Interviewer: The target is NAD(P)H-dependent oxidoreductase subunit E from an Anaerolineales bacterium.

Target sequence: MIGSTVKGKDLKDSPSWREVNRALQRFGYQQDALIEILHIAQEAFGYLPQSVMEHIARQLKLPSSWVYGVASFYHFFSFKEAPAHSCVVCTGTACYVEGAREIIDLLEKEIGIKLGETSADGRFSLVDFRCPGSCGLAPILVLDGEMIGRATPASILARIKTLLTEDRKEEPAG

Starting binder: SREMVEFVKFYLNMNKRFKKRVLEAERMVKNGEEPDPVYRGRDLKKHLAMVKEMEEKRPFLEKYLREFENQ

This is the structural model for those sequences.
Amino acid sequence: MIGSTVKGKDLKDSPSWREVNRALQRFGYQQDALIEILHIAQEAFGYLPQSVMEHIARQLKLPSSWVYGVASFYHFFSFKEAPAHSCVVCTGTACYVEGAREIIDLLEKEIGIKLGETSADGRFSLVDFRCPGSCGLAPILVLDGEMIGRATPASILARIKTLLTEDRKEEPAG
Amino acid sequence: SREMVEFVKFYLNMNKRFKKRVLEAERMVKNGEEPDPVYRGRDLKKHLAMVKEMEEKRPFLEKYLREFENQ
């Protein structure tokens, strides 16, 4: 019953696409709900893929250029996918003394990016922060929001490589 | 151009309605009421920021339309 009427290759059926389609239905396909629908799409995908904006334009019967134009008025909308993973390394004095530099150096070498950069494929970023207090657990870093204390270069590199490998298997088409 | 004028008219009208819905949701929260889920929690905060960002641009867009219509 579900899907029995349509089998085209263009059918979108991921959780994020379903959320956008529910938003379109919820607002009765009204053109003046464009901002709310774009906001829901941004939250569901993490950015506004071109294919999603084209779909919204078709469903609302608006020119695609108008949908893009509206989204461009607000800096909260992103048109490029955010990095799938991030590593934030503490570079405060205590963490630096305890080996944060070695972690940074290994990651720069093995991942091929510099501190403050996102990889060319957009999947990983390496940034720093200064912790506000003393670090009895130095060196500290935050990998995808998880705080890791007494980090070692080898353990962090292995963890990041695992994450990047799993992304290739699970990355949905945009 | 005429196409740009039509886009600006669409944008200003849509944003006026969006602002009204967001400000109503803000009023509801302040009164202990529960707005539509689309305007709750962190989404309301983001929508209020969007309203502020648009209001900074509104005078220039309205001037553009008035100048075009008075020609």

All structures and outcomes here are computed, not measured.

The first design is Leu61Thr, in the binder's second helix, where leucine rests against target Phe73. Is it likely to harm binding?

Designer: Yes, likely harmful, so the starting binder remains the current lead. Threonine makes no stable target contact, and binder Tyr11 loses its hold on target Val70 and its hydrogen bond to Tyr74. A short, polar side chain probably covers the Phe73 ring poorly.

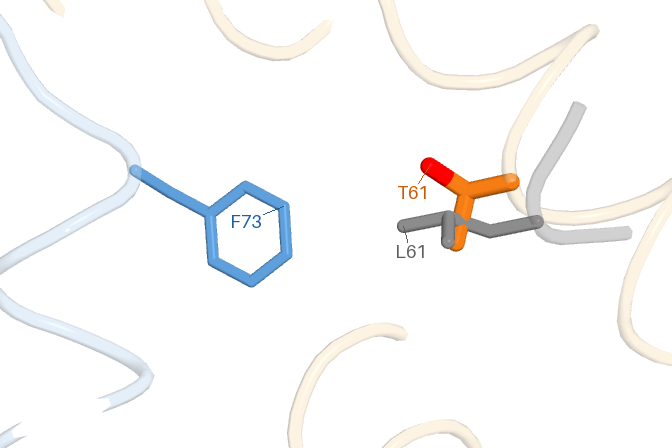
Leu61Thr beside target Phe73, with the old side chain gray, the new one orange and target residues blue. In every panel, a dashed line is a polar contact in that particular model; the text goes by what most predictions agree on, which may be fewer bonds.

Interviewer: Arg17, in the first helix, forms a salt bridge with target Asp32. Does Arg17Glu retain, exceed or fall short of the current lead's binding?

Designer: It is predicted to retain it, and isn't adopted. Glutamate still touches Asp32 despite their like charges, suggesting that this salt bridge contributes little.

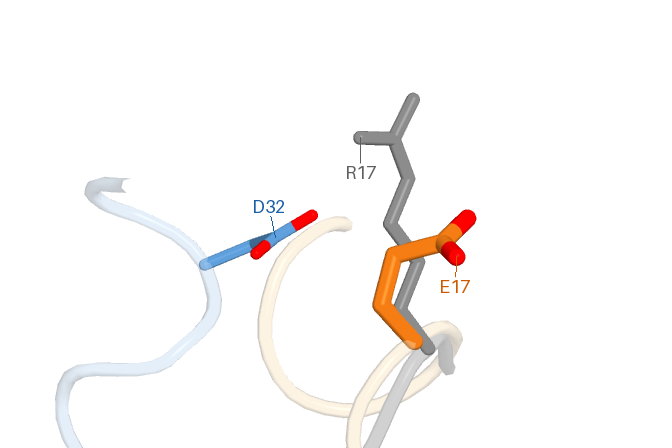
Arg17Glu beside target Asp32.

Interviewer: Tyr11, also in the first helix, touches target Val70, Phe73 and Tyr74, hydrogen-bonding to the last. Is binding preserved, improved or reduced by Tyr11Met?

Designer: Improved, in the prediction, making this the current lead. Methionine keeps Phe73 and Tyr74 but gives up Val70 and the hydrogen bond. Nearby contacts shift, with binder Met54 now reaching target Ile35. A flexible, nonpolar chain may fit against these aromatics more easily than a rigid ring.

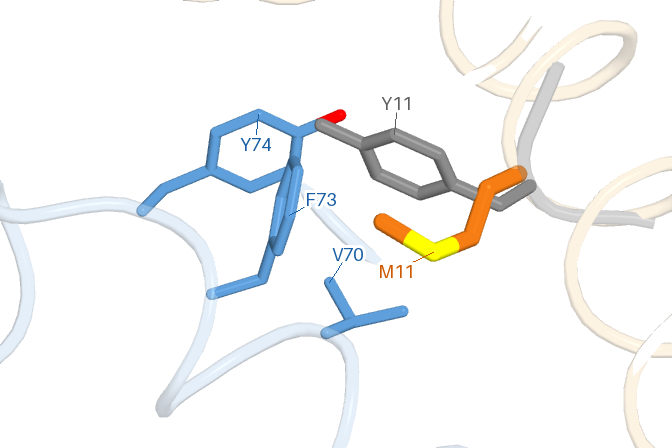
Tyr11Met with target Val70, Phe73 and Tyr74.

Interviewer: How does Asn15Ala/His47Leu compare with the current lead? Asn15 hydrogen-bonds to target Tyr74, and His47, in the second helix, lies against target His39.

Designer: It probably outperforms it, and becomes the current lead. Alanine only grazes Tyr74, leucine keeps the His39 contact, and binder Met11 gains target Val70. Alanine favors helices, and both replacements should be easier to bury than the polar originals, but neither can be credited separately.

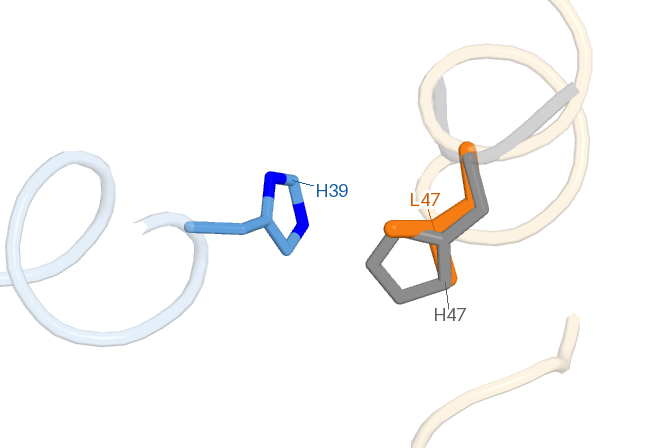
His47Leu beside target His39, with the old binder laid onto the new pose.

Interviewer: Tyr39, in the binder's loop, touches target Phe27 and hydrogen-bonds to Glu36. What does Tyr39Trp do to binding?

Designer: Neutral, as modelled, so tyrosine stays. Tryptophan lies against Glu36 without the hydrogen bond or the Phe27 contact. Binder Arg42 gains a salt bridge to target Glu19, which may compensate.

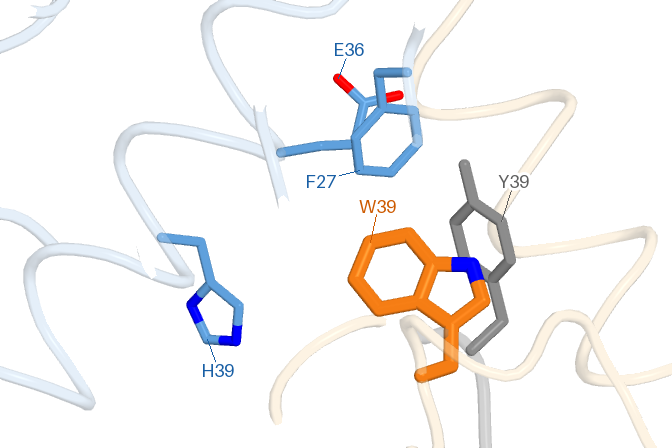
Tyr39Trp with target Phe27, Glu36 and His39.

Interviewer: Is Phe18Arg/Met50Leu likely to be harmful? Phe18, in the first helix, covers target Ile35 and Glu36, while Met50, in the second, touches target Phe76.

Designer: No, likely neutral, and neither is kept. Arginine holds both contacts, adding a salt bridge to Glu36 and a hydrogen bond to target His39. Leucine reaches target Ile35, His39, Phe76 and Phe77. However, binder Arg21 loses its salt bridges to target Asp32 and Glu36, so the gains may be offset.

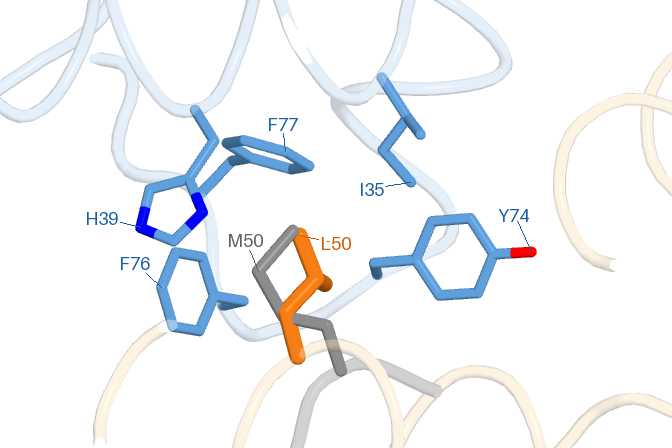
Met50Leu among target Ile35, His39, Tyr74, Phe76 and Phe77.

Interviewer: Arg42Ala/Glu53Gln alters the second helix. Arg42 has no stable contact in the current lead, while Glu53 touches target Tyr74, His75 and Phe76 and hydrogen-bonds to His75. Does this design match, exceed or fall short of the current lead?

Designer: It is expected to match it, and we leave both aside. Alanine makes no stable contact either, and glutamine keeps only Phe76. The His75 hydrogen bonds appear dispensable, perhaps because water can replace them.

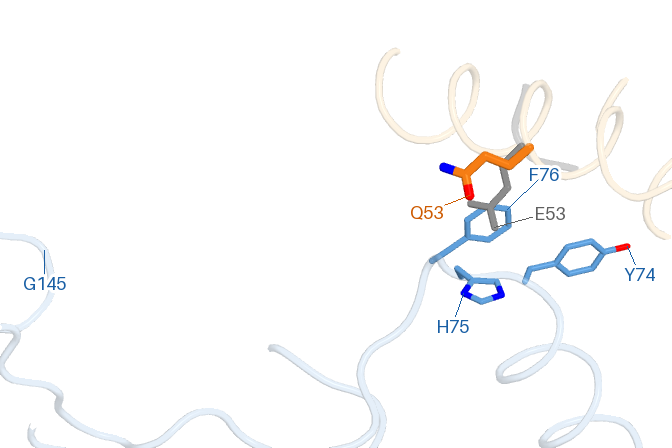
Glu53Gln near target Tyr74, His75 and Phe76.

Interviewer: Glu3, near the binder's start, only brushes target Trp66, and Phe68, near its end, has no lasting target contact. Does Glu3Lys/Phe68Leu preserve, improve or reduce binding?

Designer: Predicted binding is preserved, and the current lead stands. Lysine likewise brushes Trp66 and leucine stays clear, so both positions seem too peripheral to matter much.

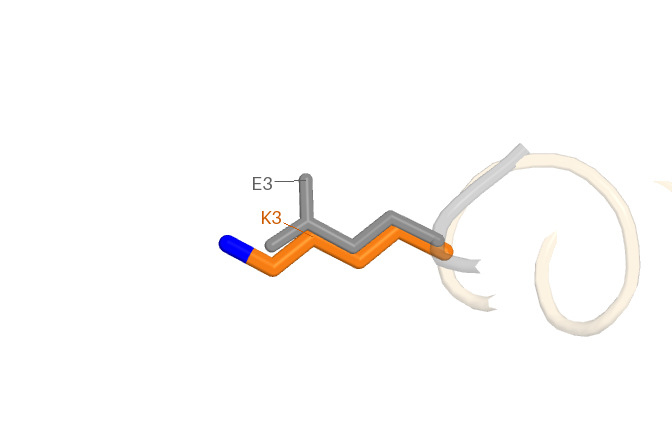
Glu3Lys, with no target residue close enough to be drawn.

Interviewer: Arg42Lys revisits a position with no stable target contact. How does it compare?

Designer: It probably matches the current lead, so arginine stays. Lysine keeps the charge and also finds no steady partner. Together with the alanine design, this suggests a tolerant position.

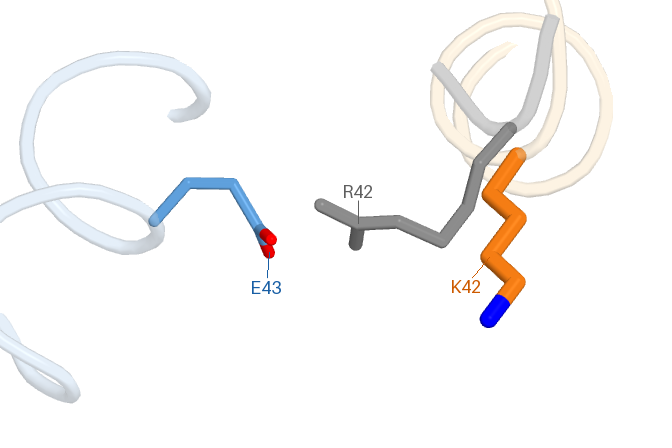
Arg42Lys near target Glu43.

Interviewer: Glu6, in the first helix, rests on target Trp66, while Phe68 has no steady partner. What's the effect of Glu6Arg/Phe68Ile?

Designer: Neutral, by prediction, and neither carries forward. Arginine also rests on Trp66, isoleucine stays clear, and binder Glu3 gains a hydrogen bond to Trp66. The contact at position 6 seems indifferent to the sign of the charge.

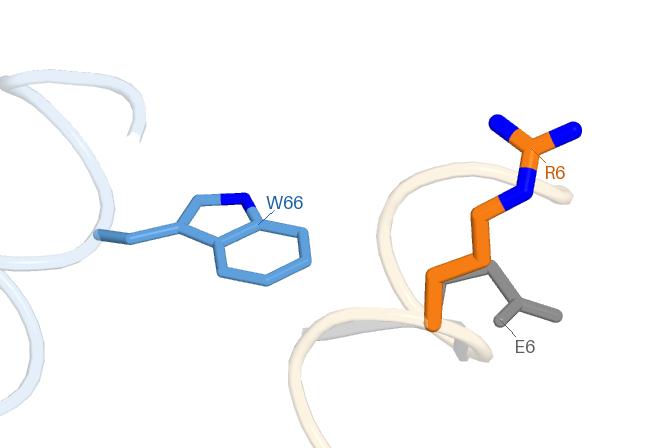
Glu6Arg beside target Trp66.

Interviewer: Phe10, in the first helix, sits among target Gln31, Leu34, Leu62 and Trp66. Is Phe10Ile likely to hurt binding?

Designer: Yes, likely harmful, so phenylalanine stays. Isoleucine reaches only Trp66. Binder Met11 also loses target Tyr74, and binder Met14 loses target Val70. The shorter, branched side chain probably leaves this largely hydrophobic pocket underfilled.

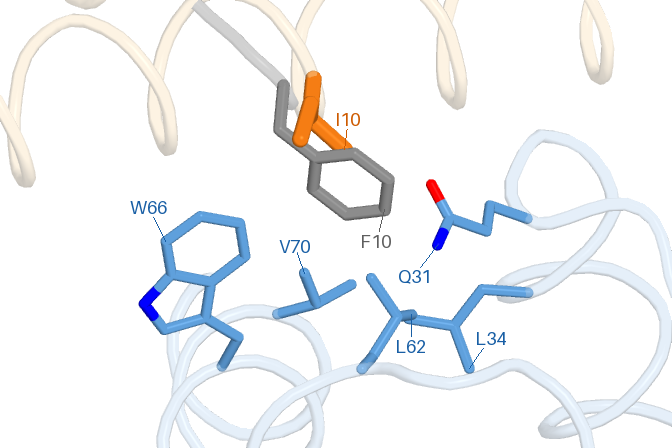
Phe10Ile among target Gln31, Leu34, Leu62, Trp66 and Val70.

Interviewer: Phe10Leu/Lys46Arg changes that same residue along with Lys46, in the second helix, which touches target His39 and forms a salt bridge with Glu43. Does it retain, exceed or fall short of the current lead's binding?

Designer: It falls short in the prediction and is dropped. Arginine keeps lysine's contacts, whereas leucine, like isoleucine, reaches only Trp66. That points to position 10, though the pairing prevents a firm assignment.

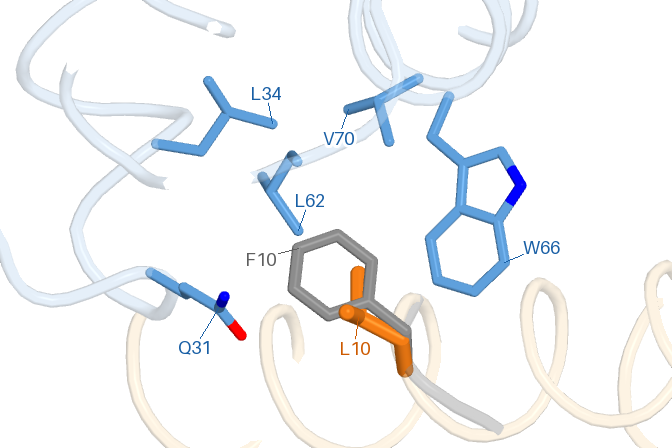
Phe10Leu among target Gln31, Leu34, Leu62, Trp66 and Val70.

Interviewer: In the second helix, Phe60 touches target Phe73, and Tyr64 has no stable contact. Is binding preserved, improved or reduced by Phe60Leu/Tyr64Phe?

Designer: Preserved, as computed, and the current lead is unchanged. Neither new residue holds onto the target. Phe60's contact seems expendable, perhaps because binder Met11, Lys57 and Leu61 also cover Phe73.

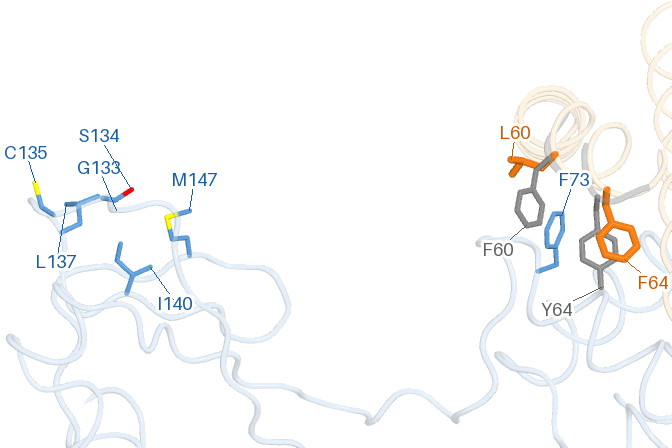
Phe60Leu/Tyr64Phe with target Phe73, Cys135, Leu137 and other nearby residues.

Interviewer: Met14, in the first helix, nestles among target Asp32, Leu34, Ile35 and Val70. How does Met14Phe fare against the current lead?

Designer: It probably underperforms it, so methionine stays. The ring misses Val70, binder Phe10 loses target Gln31 and Leu34, and binder Glu6 loses target Trp66. A rigid ring here may push the neighboring stretch of helix out of place.

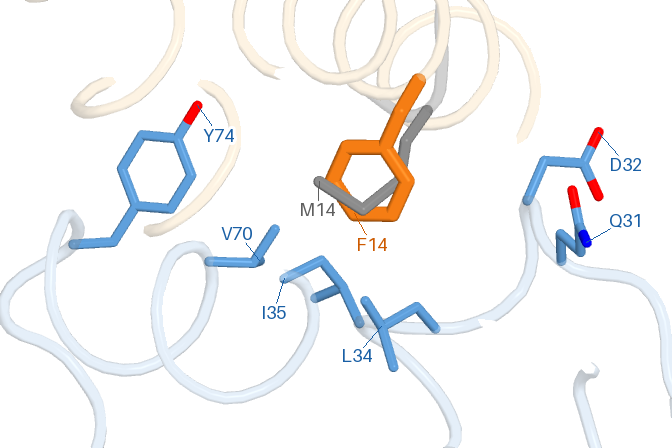
Met14Phe among target Gln31, Asp32, Leu34, Ile35, Val70 and Tyr74.

Interviewer: Phe18Ala removes the ring lying over target Ile35 and Glu36. Its effect?

Designer: Neutral, according to the prediction, and it isn't kept. Alanine touches only Glu36, and contacts around the binder's loop rearrange. Since the design with arginine here also held level, this ring appears optional.

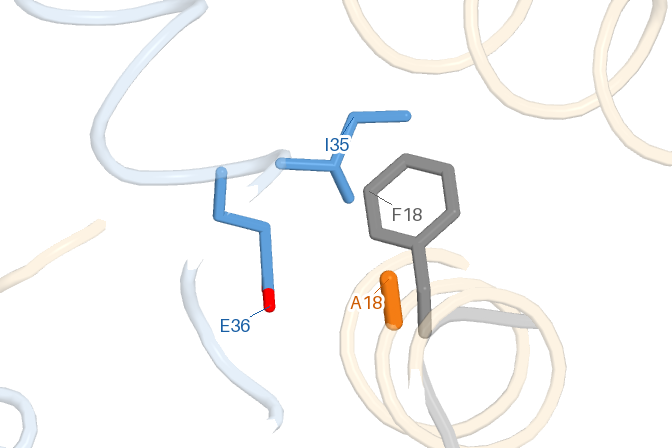
Phe18Ala beside target Ile35 and Glu36.

Interviewer: Is Met14Trp/Leu47Met likely to be harmful? Met14 contacts target Asp32, Leu34, Ile35 and Val70, and Leu47 contacts target His39.

Designer: Yes, likely harmful, and both are discarded. Tryptophan keeps those contacts and adds a hydrogen bond to Asp32's backbone, while Met47 touches target His39 and Glu36. Yet binder Glu6 and Phe10 lose the same contacts as with Met14Phe. That suggests crowding at position 14, although Leu47Met could contribute.

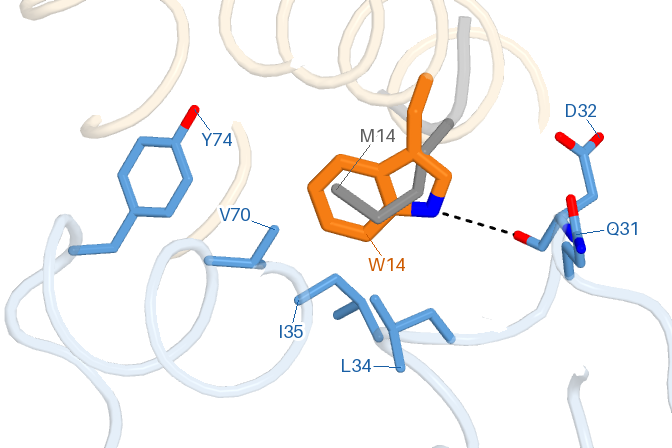
Met14Trp among target Gln31, Asp32, Leu34, Ile35, Val70 and Tyr74.

Interviewer: Phe10Trp enlarges the ring that meets target Gln31, Leu34, Leu62 and Trp66. Does it retain, exceed or fall short of the current lead's binding?

Designer: It is predicted to retain it, so phenylalanine stays. Tryptophan keeps all those partners, though binder Met14 loses target Leu34. Either aromatic apparently spans a pocket that leucine and isoleucine cannot.

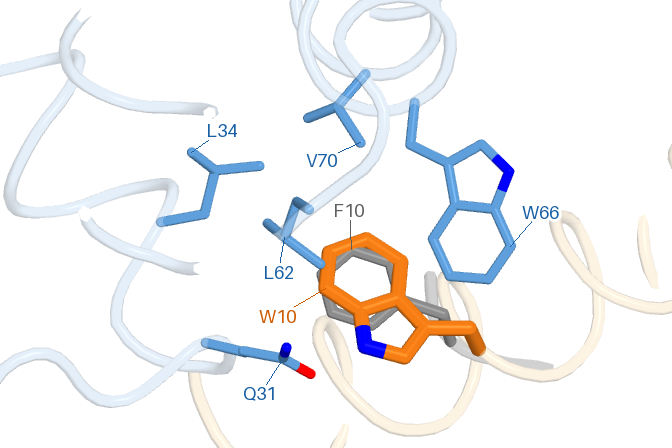
Phe10Trp among target Gln31, Leu34, Leu62, Trp66 and Val70.

Interviewer: Which design is best overall?

Designer: The one carrying Tyr11Met/Asn15Ala/His47Leu. Its predicted binding is far better than the starting binder's, and its modelled interface is confident.

Final binder: SREMVEFVKFMLNMAKRFKKRVLEAERMVKNGEEPDPVYRGRDLKKLLAMVKEMEEKRPFLEKYLREFENQ

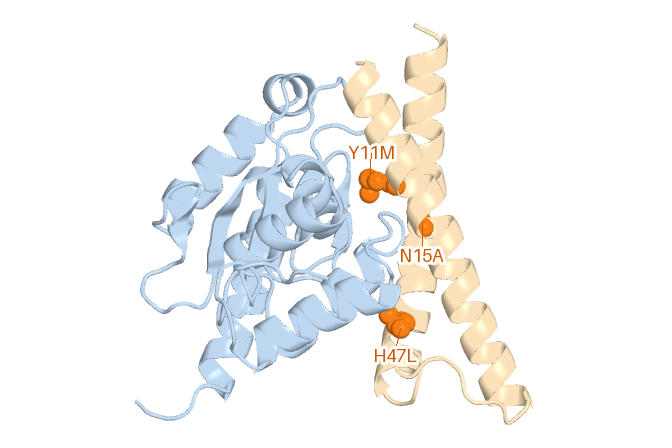
The whole final complex, with the target pale blue, the binder pale orange and side chains that differ from the start as orange spheres.

Interviewer: What does this target want from a binder?

Designer: The predictions favor well-fitted hydrophobic side chains. On the binder's first helix, that means an aromatic at 10 for the pocket by target Leu34, Leu62 and Trp66, methionine at 11 against target Val70, Phe73 and Tyr74, and methionine at 14 against target Leu34, Ile35 and Val70. On the second helix, they favor leucine at 61 beside target Phe73. Alanine at 15 and leucine at 47, beside target His39, are supported as a pair.

They disfavor smaller aliphatic residues at 10, bulky rings at 14 and threonine at 61. Binder positions 17, 18, 39 and 42 look tolerant, and additional salt bridges or hydrogen bonds bring no reliable predicted gain.